# An antibody interface on a Bacillus glutaredoxin family protein

The surface covered by this antibody Fv was a patch of loops, helices and a little strand, mixing aromatic side chains, charged groups and exposed backbone. It belonged to the target, a glutaredoxin family protein from Bacillus. Every structure and binding outcome here came from computation rather than experiment.

Target sequence: MNKQITLYGHNGCSFCVKAKKWFEENRIDYINKDVTDEHARKEFEAYNADGIPLFVIKDNDKQTEEKIIGFTTTKLVEALSK

Starting Fv: VH: QVQLQESGPGLVKPSETLSLTCTVSGFSLSSYDLHWVRQAPGKGLEWLGVIIPNDLTFYNTPFTSRLTISVDTSKNQFSLKLSSVTAADTAVYYCARGEDPDLYHWGQGTLVTVSS VL: EIVLTQSPDFQSVTPKEKVTITCRASQSVDDGLHWYQQKPDQSPKLLIKHATTLVSGIPSRFSGSGSGTDFTLTINSLEAEDAATYYCQQINLSPLTFGQGTKLEIK

Here is the predicted structure of the unmutated complex.
């Protein structure tokens, strides 16, 4: 997969937990960043997102970056299919 | 045994800052998402914002410039400050704990009236 | 922002009737929808979590159904104590939002 996925969230967030399970069930590699950690929080704040989970999807071929706030399988499948 | 209890002045003058405190027991503040919700008399519920572990906050769009939510773990309290209030801010204010997968726990609510 | 629209706004109902309340989301929330009951001068009480899961201690006459954008709360044999205002809430996306409420009266 030519895309790198980073998930910003924490374990007290139900849709963050659902997203992790969905990635694992579908064998989708991702980087988990827990916003209760200071370094991950600073990274997350730089995106100025309105909530968690936040998915940052980098397309290595196009050198582009897409942000998705909130977990639905439809949004993620669409973003990963581009 | 999870309990949340709102406290603060019941009357606030227009243009001043509304300040409320939620005192909690039966859980650690640092482990849960902590919400404020309000309800104007005879109206529906309005989510104001949340503070999550490590003091990250998210506010509802109309309140981003006026609302501050903060935590004092040493006192088992989290707080709401809403600046520049008008009569439209008259409401019952609830604090609540978010929990996944199961339950929001709510305080009993406190009425704040904004009046000259 | 995800807008939740409830129907009806008001309903006058006879005890023992089946009552349905709908909630429509402006975009998919998967199963990230809760139902609350609020009686006068009380805080909201969670009835149904994640669209379909009955909260422990809530009477079995309450049930929830739906996924995506269309959700239903059902009270299968209404009791007088069920007179209240009912709210749906989505928890999928910040800002969290509530429906406008549905008031049930007994008559």
């Amino acid at each position: 997969m030519n895309k790198q996925i980073t998930l910003y969230g924490h374990n007290g967030c139900s849709f963050c937990v659902k997203a992790k399970k969905w990635f694992e069930e579908n064998r989708i590699d991702y980087i988990n960043k827990d916003v209760t950690d200071e370094h991950a929080r600073k990274e997350f704040e730089a995106y100025n997102a309105d909530g968690i989970p936040l998915f940052v999807i980098k397309d290595n071929d196009k050198q582009t970056e897409e942000k998705i706030i909130g977990f639905t399988t439809t949004k993620l499948v669409e973003a990963l299919s581009k | 045994q999870v309990q949340l209890q709102e406290s603060g002045p019941g009357l606030v003058k227009p243009s001043e800052t509304l300040s409320l405190t939620c005192t909690v027991s039966g859980f650690s503040l640092s482990s849960y998402d902590l919400h404020w919700v309000r309800q104007a008399p005879g109206k529906g519920l309005e989510w104001l914002g949340v503070i999550i572990p490590n003091d990250l906050t998210f506010y509802n769009t109309p309140f981003t410039s006026r609302l501050t939510i903060s935590v004092d773990t040493s006192k088992n309290q989290f707080s709401l400050k809403l600046s520049s209030v008008t009569a439209a801010d008259t409401a019952v204010y609830y604090c609540a704990r978010g929990e996944d997968p199961d339950l929001y726990h709510w305080g009993q609510g406190t009425l704040v009236t904004v009046s000259s | 922002e995800i807008v939740l629209t409830q129907s009806p706004d008001f309903q006058s109902v006879t005890p023992k009737e089946k009552v349905t309340i709908t909630c429509r989301a402006s975009q998919s929330v998967d199963d990230g929808l809760h139902w609350y009951q609020q009686k006068p001068d009380q805080s909201p009480k969670l009835l149904i979590k994640h669209a379909t899961t009955l909260v422990s201690g809530i009477p079995s006459r309450f049930s929830g159904s739906g996924s995506g954008t269309d959700f239903t709360l059902t009270i299968n044999s209404l009791e007088a104590e069920d007179a209240a205002t009912y709210y749906c809430q989505q928890i999928n996306l910040s800002p969290l939002t509530f429906g406008q409420g549905t008031k049930l009266e007994i008559k």

HC and LC mark the binder's heavy and light chains, and residues without either label belong to the target. Numbering is sequential along each chain rather than following an antibody scheme. Each round was built on and compared with the reference, the best design up to that point.

## CDR-L3 and the target's aromatic residues

In round 1, LC N92F improved predicted affinity over the starting design. The asparagine had rested against F15 and hydrogen-bonded to the F71 backbone. Phenylalanine gave up that bond but contacted both residues, suggesting that this aromatic patch suited a nonpolar ring.

Nearby, LC D30 left T72, gaining contact with F15 and a salt bridge to K18. HC P53 lost H10, and HC N54 lost its hydrogen bond to the V35 backbone. The variant became the reference.

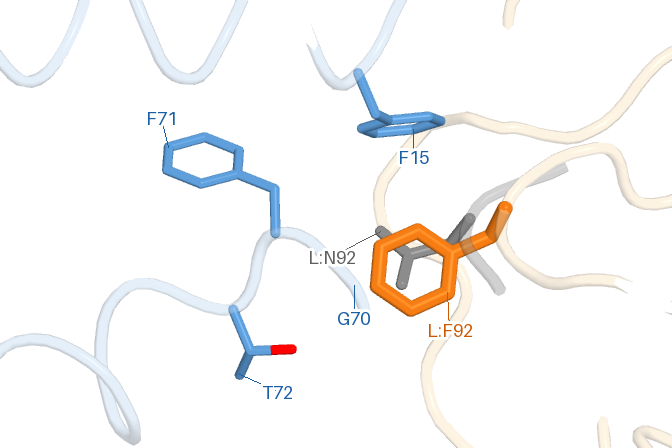
LC N92F beside target F15, G70, F71 and T72, with the old side chain gray, the new one orange and target residues blue. These views use one predicted model apiece and draw its polar contacts as dashes; the discussion ignores those that don't recur across predictions.

## CDR-H2 and CDR-L1

In round 2, HC N54Y + LC D31K + LC I91L appeared highly detrimental to modelled binding. In the reference, HC N54 had hydrogen-bonded with T36 and R41, LC D31 had formed a salt bridge with K18, and LC I91 had leaned on F15. The variant could not be placed reliably, so its contacts were unknown. Repulsion between the new lysine and K18 was one plausible cause.

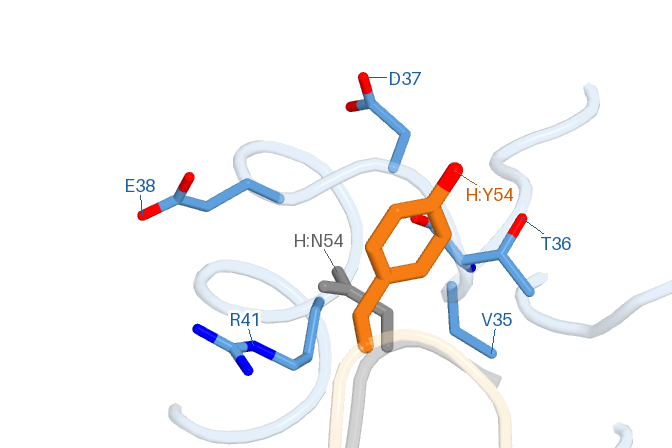
HC N54Y, laid onto the reference pose, near target V35, T36 and R41.

For HC N54Q + LC D31Y, in round 3, the predicted change in binding was a large decrease. Glutamine lengthened the amide side chain beside T36, while tyrosine removed a negative charge facing K18. No dependable complex emerged, and either edit could have been responsible.

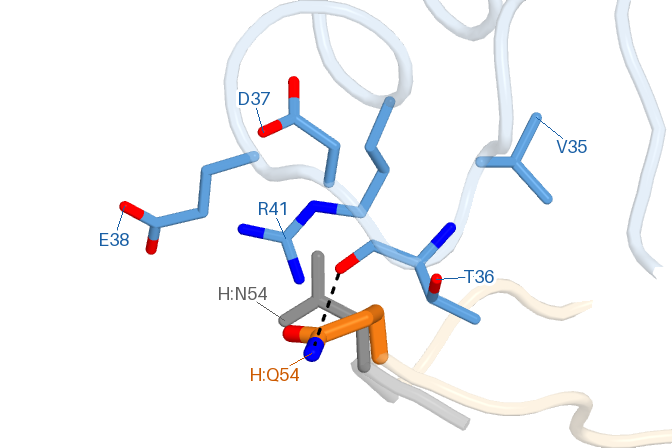
HC N54Q with target T36, E38 and R41.

Round 4 tried HC I52L + HC L56R + LC D31E, and computed affinity fell far below the reference. HC I52 had touched H10, and HC L56 had nestled among V35, F44 and E45. The new arrangement was uncertain. Arginine may have suited the partly nonpolar site poorly despite E45, or glutamate may have carried its charge too far for K18.

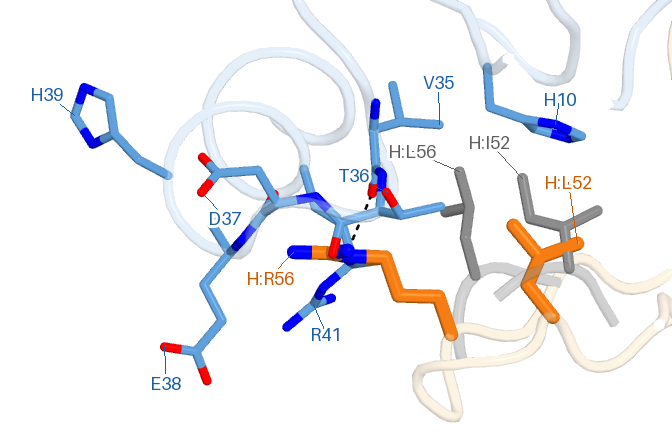
HC L56R and HC I52L with target H10, V35, T36 and R41.

## Around the target's D50 loop

In round 5, HC F58H + LC V29T looked very damaging to predicted binding. HC F58 had lain across F44, D50, G51 and I52, whereas LC V29 only grazed F15. Both replacements were more polar, and histidine offered less surface to cover the loop, but there was no trustworthy structure to test that explanation.

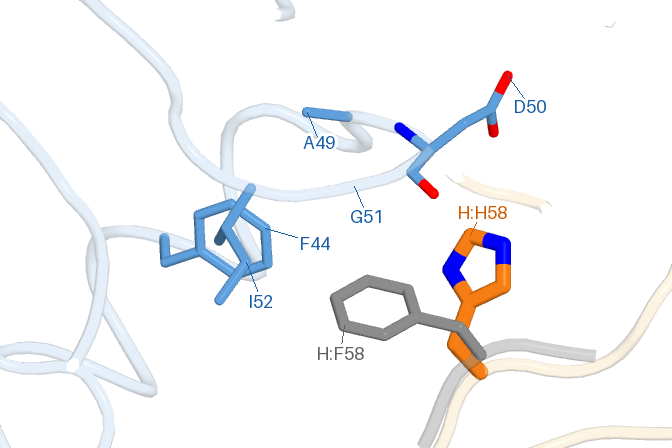
HC F58H, laid onto the reference pose, with target F44, D50, G51 and I52.

Round 6, HC F58W + LC F92Y, brought a steep decrease in computed binding. Both sites stayed aromatic, with a larger ring system at the position facing F44 and an added hydroxyl at the one facing F15 and F71. The binding geometry was unresolved, but aromatic character alone seemed insufficient at one or both sites.

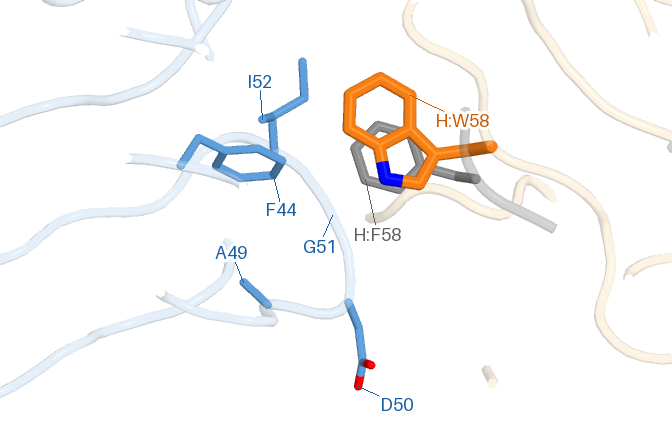
HC F58W beside target F44 and the loop from A49 to I52.

With LC V29I + LC L93I + LC L96Y in round 7, affinity improved over the reference in silico. LC L93 had reached only I69, while isoleucine, which branches closer to the backbone, also met G51, I52 and G70. LC F92 gained G70 too. LC I29 still only brushed F15, and LC position 96 made no lasting target contact before or after. The broader packing of LC I93 offered a plausible explanation, although this round did not isolate it. All three edits were carried forward.

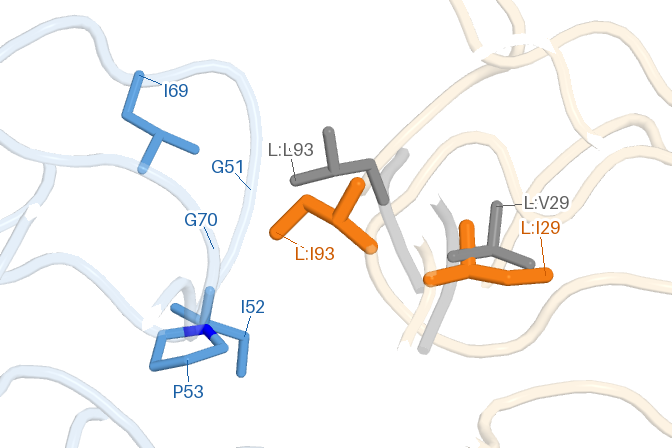
LC L93I and LC V29I with target G51, I52, I69 and G70.

In round 8, HC P53Y + HC F58R was predicted to be strongly detrimental. A compact proline that had skimmed T36 became a bulky tyrosine, and the ring covering F44 and the D50 loop became a flexible, charged chain. Altered loop shape or lost packing could have mattered, though the variant had no reliable placement.

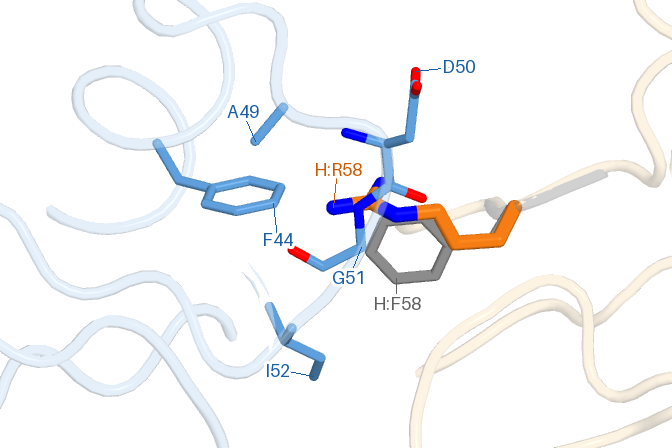
HC F58R, laid onto the reference pose, near target F44, D50 and I52.

The computed result for round 9, HC N54D + LC D31E + LC I93L, was a large drop in binding. These edits introduced a charge at the position beside T36, lengthened the acid that had paired with K18, and restored the leucine that had previously reached only I69. Without a credible complex, their effects could not be traced.

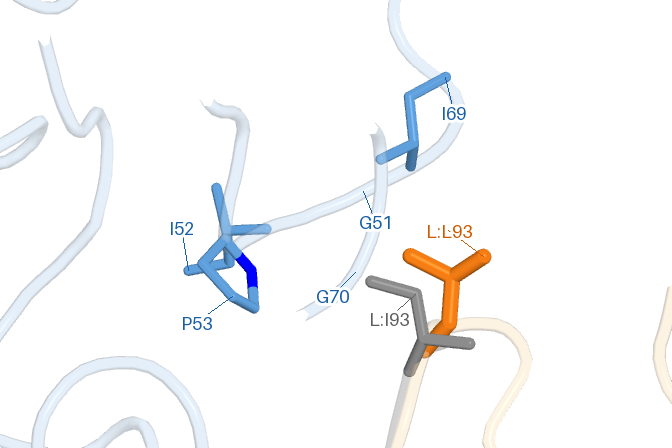
LC I93L among target G51, I52, I69 and G70.

## The H10, T36 and R41 side

In round 10, HC N54R + HC D55G raised predicted affinity above the reference. Arginine kept contact with T36 but lost the asparagine's hydrogen bond to that residue's backbone, while its own backbone bonded to R41. HC D55 had lacked a steady partner, and glycine just brushed R41. HC D100 also gained contact with S14.

Glycine's flexibility may have helped the loop settle, but neither edit was tested alone. Both entered the reference. The earlier replacements of HC N54 had all accompanied edits to LC D31, so they had never shown that asparagine was required.

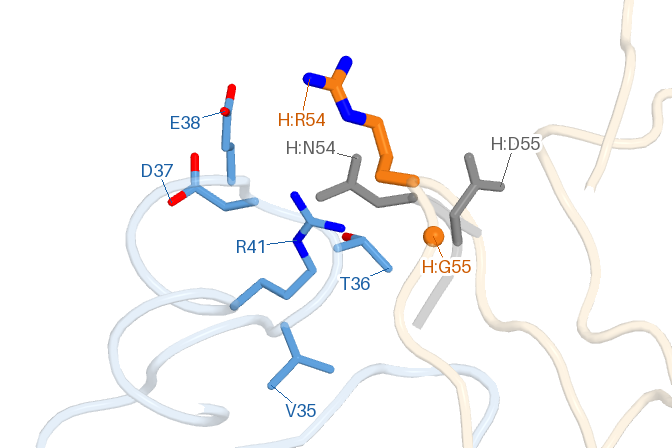
HC N54R and HC D55G with target V35, T36 and R41.

Round 11's HC D33L + HC L56I + LC I29N appeared very harmful to modelled binding. HC L33 touched G12 and C13 but could not replace the aspartate's hydrogen bond to H10. HC I56 kept V35, R41 and F44 while losing E45, and LC N29 remained marginal at F15. HC I52 gained contact with target I52. The added packing apparently did not make up for what was lost.

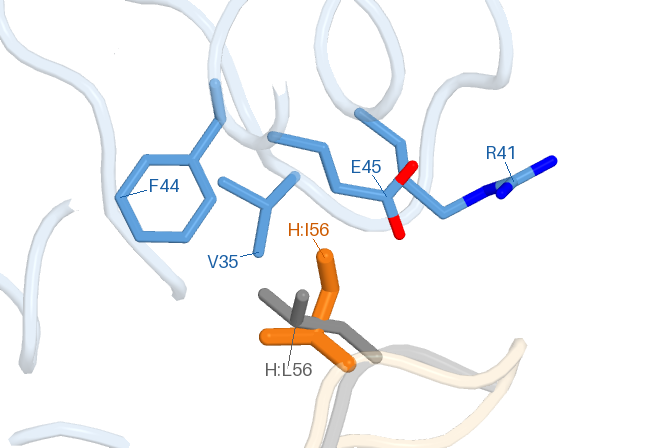
HC L56I against target V35, R41, F44 and E45.

For HC P53I + LC D31Q in round 12, the prediction was a sharp decrease in binding. Isoleucine touched T36 as proline had. Neutral glutamine, however, lost the K18 salt bridge and merely grazed F15. That made the missing charge the clearest suspect, although removing proline could also have loosened CDR-H2.

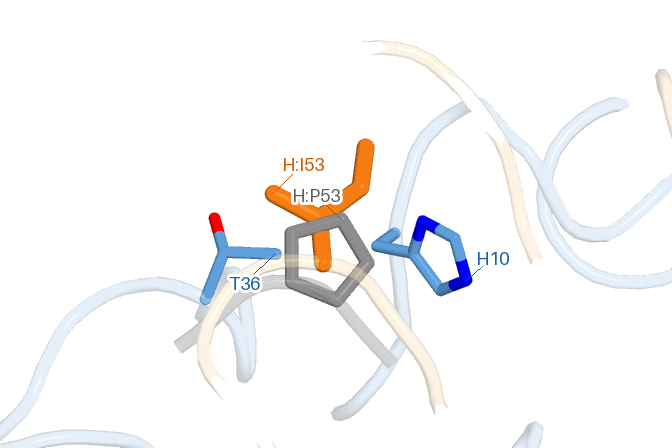
HC P53I beside target H10 and T36.

## The light chain's footprint

In round 13, HC D33Q + LC D30Y + LC I91Q left computed affinity far below the reference. HC D33 had bonded to H10, LC D30 had engaged F15 and K18, and LC I91 had supplied nonpolar contact with F15. The variant's position was uncertain, and disruption at any of these sites could have contributed.

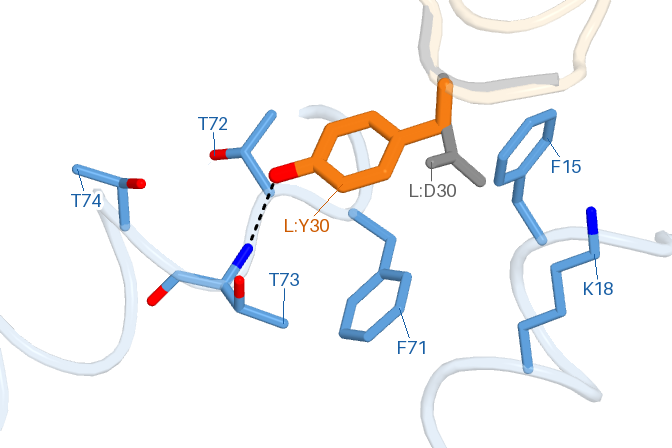
LC D30Y with target F15, K18, F71 and T72.

LC I93H, alone in round 14, appeared severely detrimental to predicted binding. Isoleucine had spanned G51, I52 and I69, but histidine retained only I69. Together with leucine's similarly narrow contact, this suggested that the site favored isoleucine's shape as well as its nonpolar character.

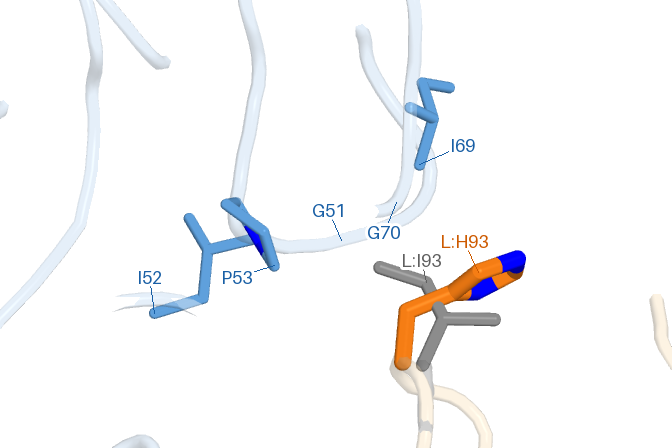
LC I93H near target G51, I52 and I69.

Round 15, LC H50T, gave a decrease in computed binding. This CDR-L2 histidine had lightly touched S14, while threonine had no persistent target contact. Across the interface, HC L56 lost R41. These small changes did not clearly explain the result.

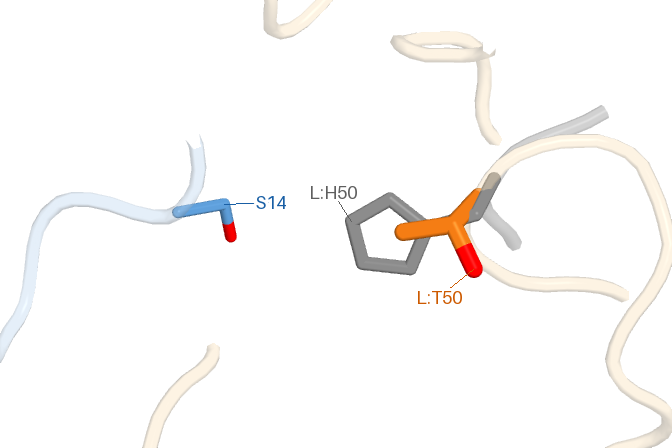
LC H50T with target S14.

With HC G55A + LC D31G in round 16, predicted affinity declined steeply relative to the reference. Alanine added a methyl group to the loop near R41, and glycine removed a carboxylate that had paired with K18. No reliable structure was obtained, leaving restricted loop motion and the missing charge as possible causes.

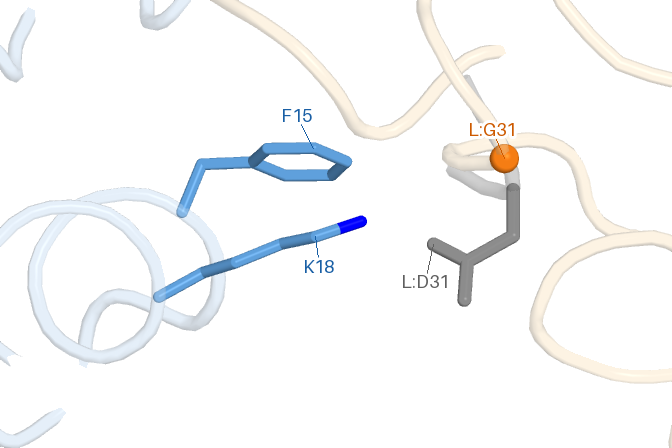
LC D31G beside target F15 and K18.

## The whole interface

The best design was the round 10 variant, carrying HC N54R + HC D55G + LC V29I + LC N92F + LC L93I + LC L96Y. Its predicted binding ranked far above that of the start.

Final Fv: VH: QVQLQESGPGLVKPSETLSLTCTVSGFSLSSYDLHWVRQAPGKGLEWLGVIIPRGLTFYNTPFTSRLTISVDTSKNQFSLKLSSVTAADTAVYYCARGEDPDLYHWGQGTLVTVSS VL: EIVLTQSPDFQSVTPKEKVTITCRASQSIDDGLHWYQQKPDQSPKLLIKHATTLVSGIPSRFSGSGSGTDFTLTINSLEAEDAATYYCQQIFISPYTFGQGTKLEIK

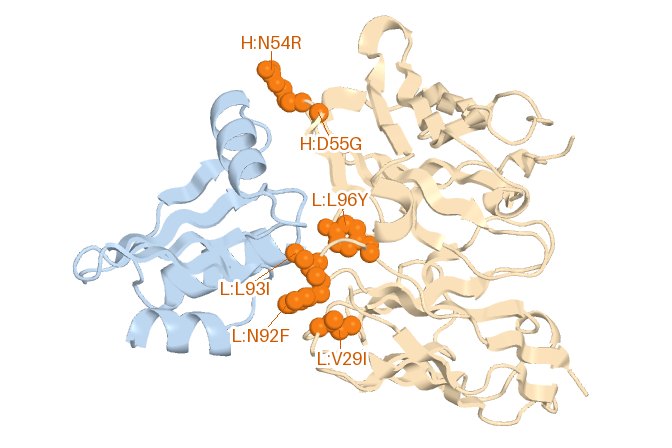
The final complex, with the target pale blue, the binder pale orange and side chains that differ from the start as orange spheres.

On the light chain, the predictions favored phenylalanine at LC 92 against F15 and F71, and isoleucine at LC 93 across G51, I52 and I69. Single edits supported both choices, as well as histidine over threonine at LC 50. Nonpolar LC I91 also covered F15, while LC D30 and LC D31 paired with K18. Every variant replacing LC D31 fared far worse, even with glutamate, although each carried other edits.

On the heavy chain, the evidence came from combined edits. The favored design had a hydrogen-bonding aspartate at HC 33 for H10, leucine at HC 56 and phenylalanine at HC 58 around F44, and arginine followed by glycine at HC 54 and HC 55 near T36 and R41. The predictions argued against removing the acids facing K18, putting polar or charged groups at the main nonpolar contacts, and assuming that a similar side chain would fit equally well.